# Redesigning a nanobody against a tail assembly chaperone

The target is a tail assembly chaperone: MQSLNFKTPLKTYAINNDESTVIKINTTDYSLVERINKLTERTEALVQKYKNMKPEDVTFEIFLDVDKEIRKEIDYVLGAGVSQGAFGDVNCLSICDDGSMIFENFLNCVVPVIVSDIENAHAQQSKHIEKYLNQAKRLAK

The starting nanobody, numbered sequentially rather than by an antibody scheme: QVQLVESGGALVQPGGSLRLSCAASGFTVRFYNMRWYRQAPGKEREWVAGMGLFGRSTSYEDSVKGRFTISRDDARNTVYLQMNSLKPEDTAVYYCNVGRRSDYWGQGTQVTVSS

The two are predicted to dock like this:
Amino acid sequence: MQSLNFKTPLKTYAINNDESTVIKINTTDYSLVERINKLTERTEALVQKYKNMKPEDVTFEIFLDVDKEIRKEIDYVLGAGVSQGAFGDVNCLSICDDGSMIFENFLNCVVPVIVSDIENAHAQQSKHIEKYLNQAKRLAK
Amino acid sequence: QVQLVESGGALVQPGGSLRLSCAASGFTVRFYNMRWYRQAPGKEREWVAGMGLFGRSTSYEDSVKGRFTISRDDARNTVYLQMNSLKPEDTAVYYCNVGRRSDYWGQGTQVTVSS
């Protein structure tokens, strides 16, 4: 088997100081911000669908199915294995002491850090491009 | 460069209402935990309200529950504090806050509730 290798500018984040559970993000890929936006929208919609069900229609299987869907959305955007590392076997809709769901606490913790890094990298890239364009403009005279 | 600019503070009578605005630049508010604090003369700055990523992720200090509402307008990159049934003890400078890698604060807006 031949390995095809290329450089990627990845940043790694450990979850709850557990180095076996990491998120790897290309912080120079600003399109990730839109995917994170969609993640928050989709997970909110899944929770709202679940909460809008009649109590007699809510089964243990539905509770498990919503957990799987939220985990799928998280892993799609943040990386394979992330939801398993963050939540283990605990249903991510489970209520924390503060009344919020575990997955909401996870995203409230993780998203600001990741988006801050992406926004900072984007700001530095824009400054670099502006300097290059200014230099090219002077040289073209 | 992160910047927060509060506005909307005024002198109002007890029972009145105000809406404070916090216009943000240098970051996208929808991805961050946004907060309002207040500081009355001679007192320490105290937390008033907070809002996380999700619309249901709002929290309030007990004395303002049911009277104050935090919200945000993602298109304007702005956070609001709707204050109803204002009391003299609500008199303070109100600050907007975001916790990214470090805390950022606005310069504040004065709310005065007096008869």

Every structure and binding outcome here is a computed prediction, with no measurement behind it.

## Round 1: phenylalanine 27 to serine, arginine 56 to isoleucine

The predicted effect of this pair is a large impairment. In CDR2, Ile56 escapes a like-charge encounter with target Lys51 but gives up a salt bridge to target Glu104. In CDR1, Ser27 gains a hydrogen bond to target Glu119, while binder Thr28 and Arg30 lose their hydrogen bonds. The starting design stays.

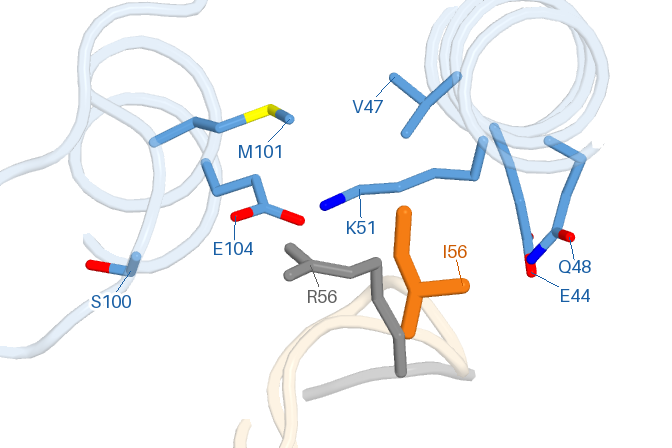
Arginine 56 to isoleucine near target Lys51 and Glu104, with the old side chain gray, the new one orange and target residues blue. The close-ups each come from a single predicted structure, whose polar contacts are dashed; a bond that most other predictions lack is treated as absent in the text.

## Round 2: glycine 55 to lysine, serine 57 to asparagine

Versus the running best, this variant is predicted to be the stronger binder. Ser57 only grazed target Asn108, whereas the longer Asn57 amide hydrogen-bonds to target Ser100 and Glu104. Lys55 finds no lasting partner, so asparagine is the likelier contributor, though neither is tested alone. Both changes carry forward.

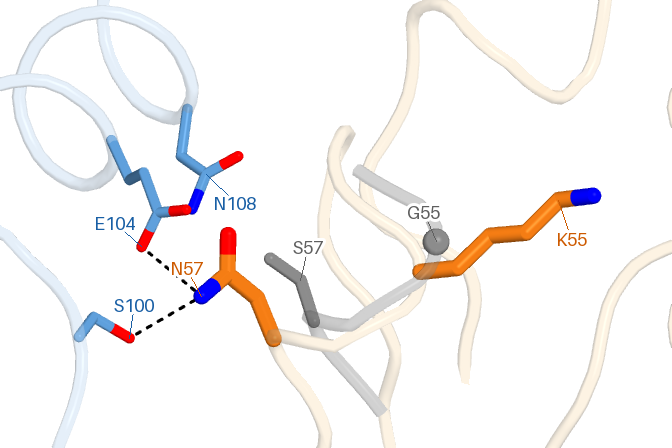
Glycine 55 to lysine and serine 57 to asparagine, with target Ser100, Glu104 and Asn108.

## Round 3: threonine 28 to tryptophan, tyrosine 32 to isoleucine

In the models, these changes appear to compromise binding severely. Tyr32 lay against target Pro112 and Ser116, hydrogen-bonding to the Ser116 backbone and to Glu119. Isoleucine, with neither ring nor hydroxyl, only brushes Pro112. Trp28 reaches target Val33, apparently too little compensation.

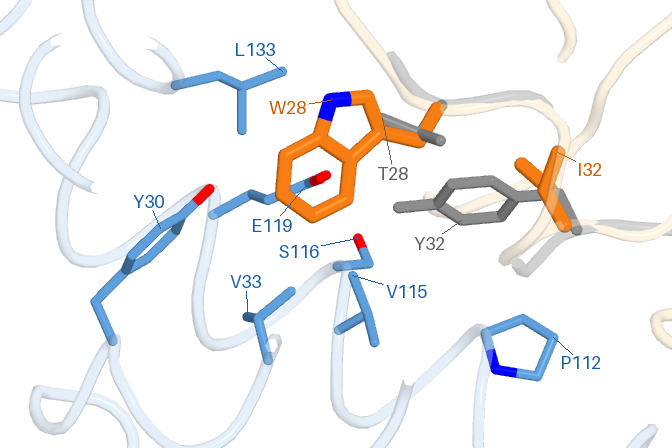
Threonine 28 to tryptophan and tyrosine 32 to isoleucine, with target Val33, Pro112, Ser116 and Glu119.

## Round 4: phenylalanine 54 to leucine, arginine 56 to serine

Let's talk about Leu54 with Ser56: the pair is predicted to help binding. Leucine covers less of the target than the ring did, resting against Glu44 and Phe103. Ser56 drops both the Glu104 salt bridge and the repulsion from Lys51.

The backbones of binder residues 55 and 56 now hydrogen-bond to target Glu44, and Asn57 switches a hydrogen bond from Glu104 to Asn108. Smaller side chains may let CDR2 settle closer. Both changes are kept.

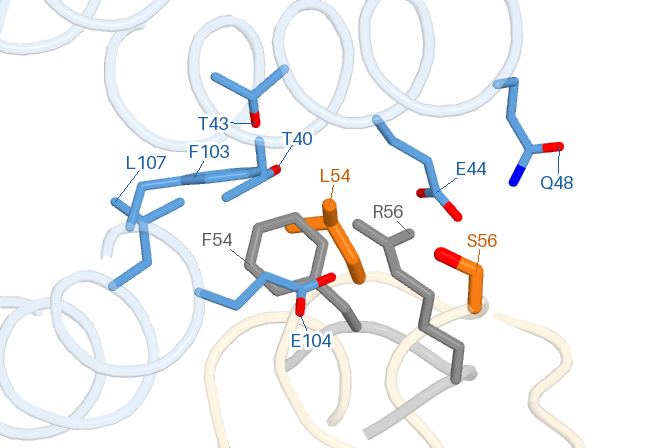
Phenylalanine 54 to leucine and arginine 56 to serine, with target Glu44, Phe103 and Glu104.

## Round 5: phenylalanine 31 to tyrosine, tyrosine 32 to arginine

For the binder carrying these changes, predicted association is disfavored relative to the running best. Tyr31 adds a hydrogen bond to target Asn37 but loses the nonpolar Ile36 and Val111. Arg32 gives up tyrosine's broad contact for a salt bridge to target Glu119, while binder Arg100 loses its own bridge there, so the charge pair merely moves.

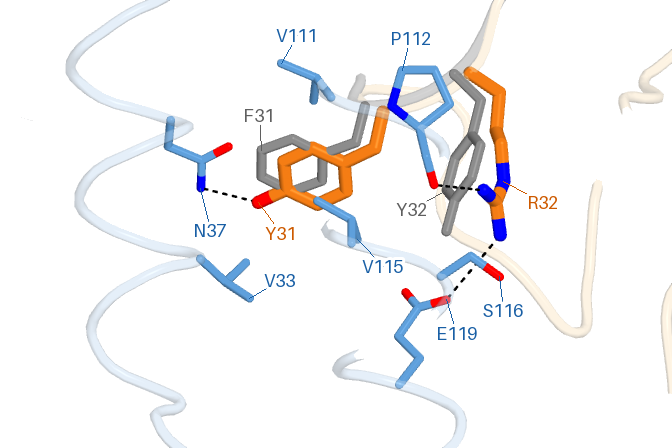
Phenylalanine 31 to tyrosine and tyrosine 32 to arginine, with target Asn37, Val111 and Glu119.

## Round 6: tyrosine 32 to leucine, leucine 54 to tryptophan

The computed verdict is a large impairment. The variant cannot be placed reliably on the target, so no new contacts explain it. Leucine cannot make Tyr32's hydrogen bonds, and tryptophan may crowd the site by target Glu44 and Phe103, but both are inferences.

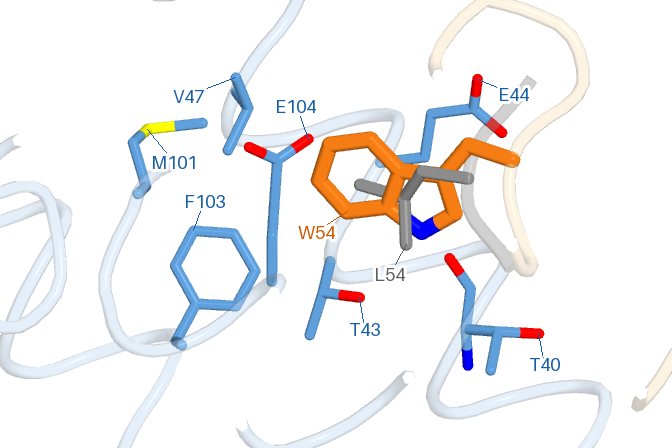
Leucine 54 to tryptophan, with target Thr40, Glu44 and Phe103.

## Round 7: threonine 28 to valine, arginine 30 to methionine

Against the running best, this variant is expected to be the weaker binder. Position 28 only skims target Glu119 either way. Met30 still touches target Asn37 but cannot reproduce arginine's hydrogen bond to it or the salt bridge to Glu41, which plausibly explains the decline.

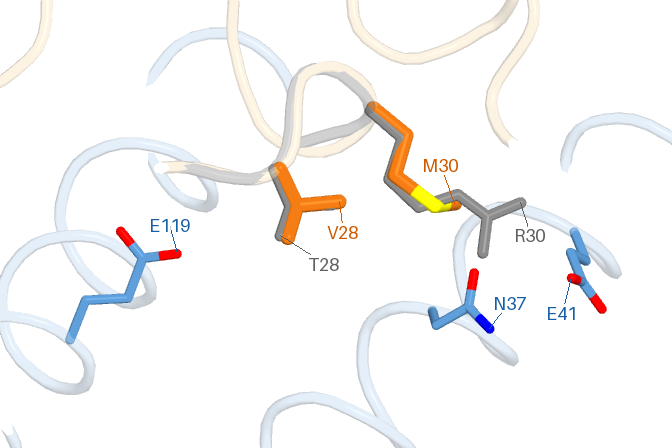
Threonine 28 to valine and arginine 30 to methionine, with target Asn37, Glu41 and Glu119.

## Round 8: leucine 54 to serine, arginine 100 to tyrosine

These changes appear to cut predicted binding sharply. Ser54 hydrogen-bonds to target Glu44 but leaves Phe103, and binder Lys55 loses its backbone bond to Glu44. In CDR3, Tyr100 lies against target Ser116 and Glu119 without arginine's salt bridge. The loss of both a nonpolar contact and a charge pair may be to blame.

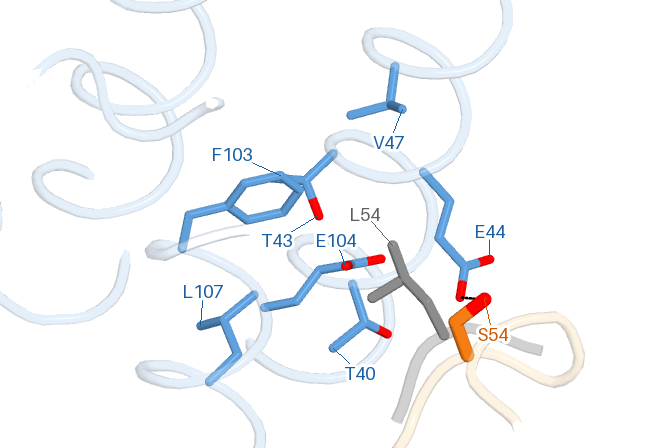
Leucine 54 to serine, with target Glu44 and Phe103.

## Round 9: phenylalanine 31 to leucine, leucine 54 to phenylalanine

Consider Leu31 with Phe54: together they are predicted to hurt binding. The restored ring at 54 adds target Thr40, Glu104 and Leu107, yet the smaller Leu31 loses target Val33, and binder Arg30 sits less snugly against Asn37. Touching more of the target does not guarantee a better prediction.

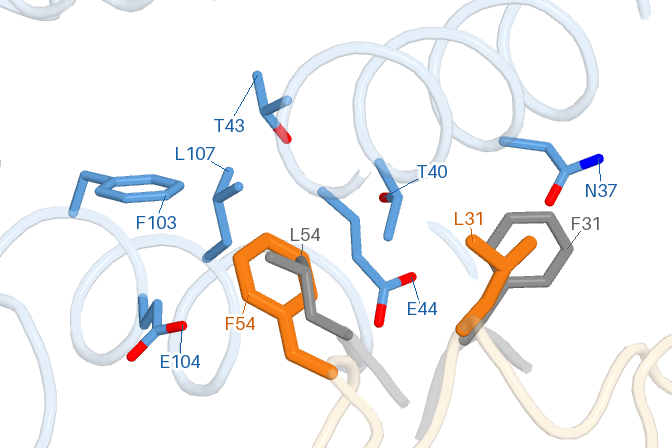
Phenylalanine 31 to leucine and leucine 54 to phenylalanine, with target Asn37, Thr40, Phe103 and Leu107.

## Round 10: phenylalanine 31 to leucine, asparagine 33 to proline

With this pair, modelled association is less favorable than for the running best. Leu31 keeps only Asn37 and Val115 of the target patch that phenylalanine covered. Pro33 rests against target Asn108, replacing a hydrogen bond to its backbone, and binder Leu53 slips off Pro112. Thinner nonpolar contact is a possible cause.

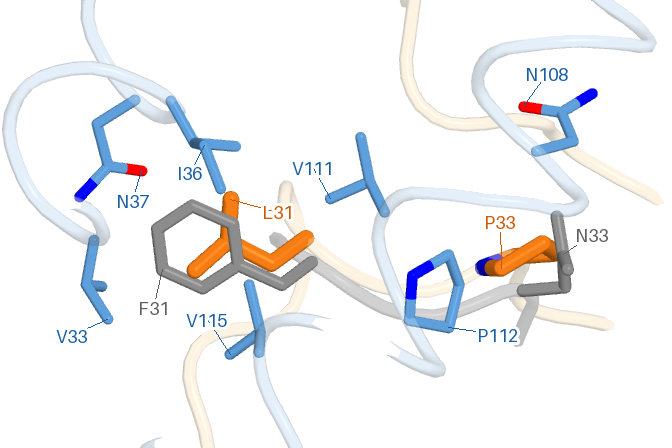
Phenylalanine 31 to leucine and asparagine 33 to proline, with target Asn37, Asn108 and Val115.

## Round 11: leucine 54 to tyrosine, arginine 100 to glutamate

The prediction for these changes is an impairment. Tyr54 spreads across more of the target and hydrogen-bonds to Thr43. Glu100, now sharing the charge of target Glu119, loses that salt bridge and lies by Pro112. Binder Arg30 also loses its bridge to Glu41, and new hydrogen bonds from Thr28 and Arg101 apparently fail to compensate.

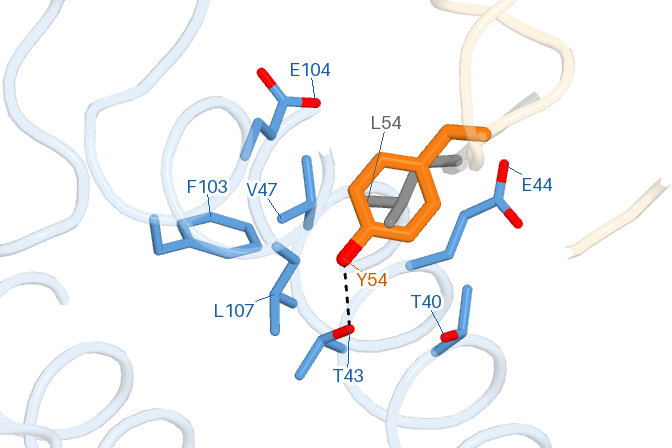
Leucine 54 to tyrosine, with target Thr43, Glu44 and Phe103.

## Round 12: phenylalanine 31 to glutamate, leucine 54 to valine

Compared with the running best, this variant is predicted to be a far weaker binder. No trustworthy binding position emerges, so the contacts offer no explanation. Burying a charge among target Val33, Ile36, Val111 and Val115 would be costly, and the shorter Val54 may not reach Phe103.

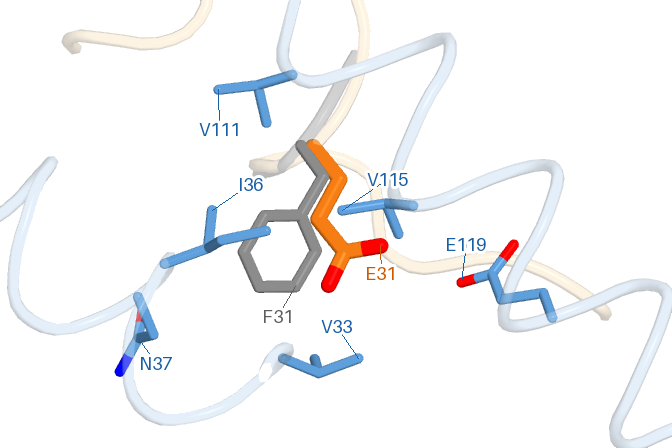
Phenylalanine 31 to glutamate, laid onto the earlier design's pose, with target Val33, Ile36, Val111 and Val115.

## Round 13: phenylalanine 31 to leucine, arginine 101 to isoleucine

By the calculations, this pair appears to weaken binding greatly. Leu31 misses target Val33 and Ile36. Ile101 sheds arginine's salt bridge to target Asp117 and its repulsion from Lys11, leaving only glancing contact. Leu31 has now lost ground with each partner change, which casts suspicion on it without explaining the size of this drop.

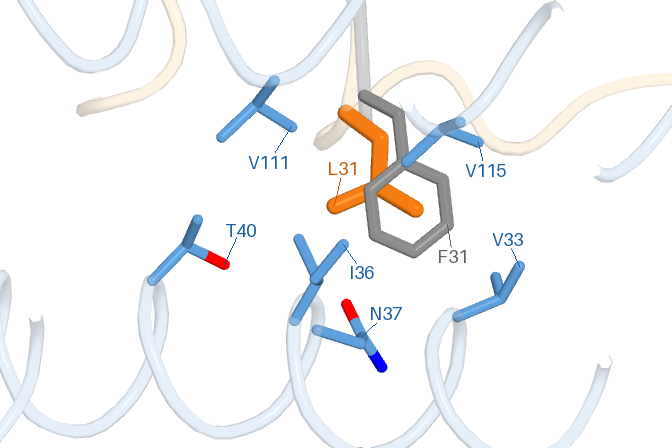
Phenylalanine 31 to leucine, with target Val33, Ile36, Val111 and Val115.

## Round 14: asparagine 33 to proline, arginine 101 to glycine

Take Pro33 with Gly101: they are predicted to help binding. Proline again meets target Asn108, this time with Phe31 intact. Gly101 has no stable contact, but neighboring Arg100 now lies against target Ser116 and hydrogen-bonds to Asn120, perhaps because glycine frees the loop.

Binder Asn57 regains its bond to Glu104, while Arg30 loses its Glu41 bridge. Arg101's bridge to target Asp117 seems dispensable too. Both changes carry forward, with the credit unassigned.

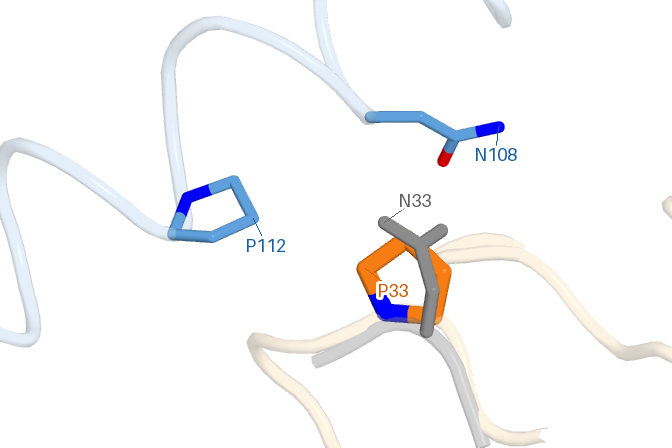
Asparagine 33 to proline, with target Asn108 and Pro112.

## Round 15: leucine 53 to tryptophan, serine 56 to alanine

For the binder carrying this pair, predicted association is strongly disfavored. The model finds no dependable placement, leaving the cause open. Leu53 nestled among target Thr40, Leu107, Asn108, Val111 and Pro112, where tryptophan may not fit. Alanine lacks the hydroxyl of Ser56, a residue that hydrogen-bonded to target Glu44 and Gln48.

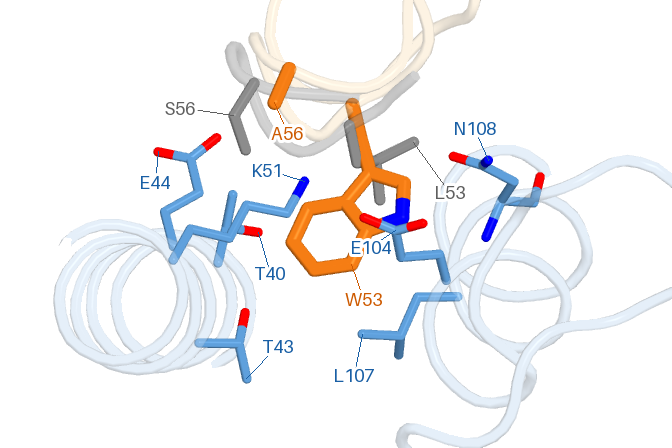
Leucine 53 to tryptophan and serine 56 to alanine, with target Thr40, Glu44, Leu107 and Asn108.

## What this target wants from a binder

The best design overall comes from round 14: QVQLVESGGALVQPGGSLRLSCAASGFTVRFYPMRWYRQAPGKEREWVAGMGLLKSNTSYEDSVKGRFTISRDDARNTVYLQMNSLKPEDTAVYYCNVGRGSDYWGQGTQVTVSS

It combines the changes from rounds 2, 4 and 14 and is predicted to bind far better than the start, with a confidently modelled interface.

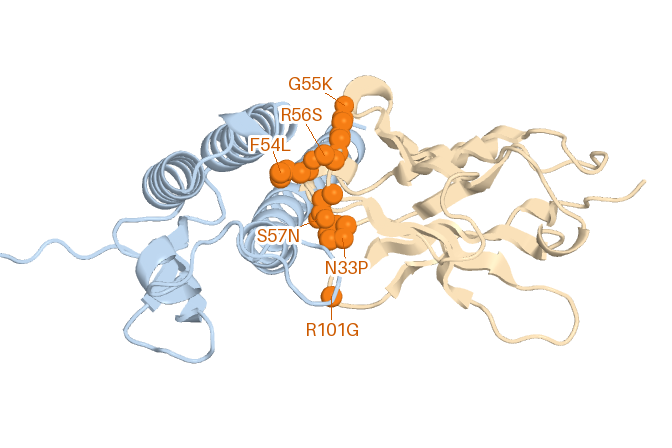
The final complex, with the target pale blue, the binder pale orange and side chains that differ from the start as orange spheres.

Since changes came in pairs, each preference is an inference. In CDR1, the predictions favor aromatic rings: Phe31 on the target's nonpolar patch of Val33, Ile36, Val111 and Val115, and Tyr32 along Pro112 to Glu119, where it also hydrogen-bonds. Arg30 supplies a polar partner for target Asn37, and Pro33 is accommodated by Asn108.

In CDR2, they favor medium-sized nonpolar side chains, Leu53 by target Leu107 and Val111 and Leu54 by Phe103. Compact polar residues follow, with Ser56 bonding to target Glu44 and Gln48, and Asn57 to Ser100, Glu104 and Asn108. In CDR3, they favor positive Arg100 facing target Glu119, with glycine beside it.

The predictions argue against replacing either CDR1 ring, putting tryptophan at 53 or 54, shrinking Leu54, or removing the positive charge at 30 or 100.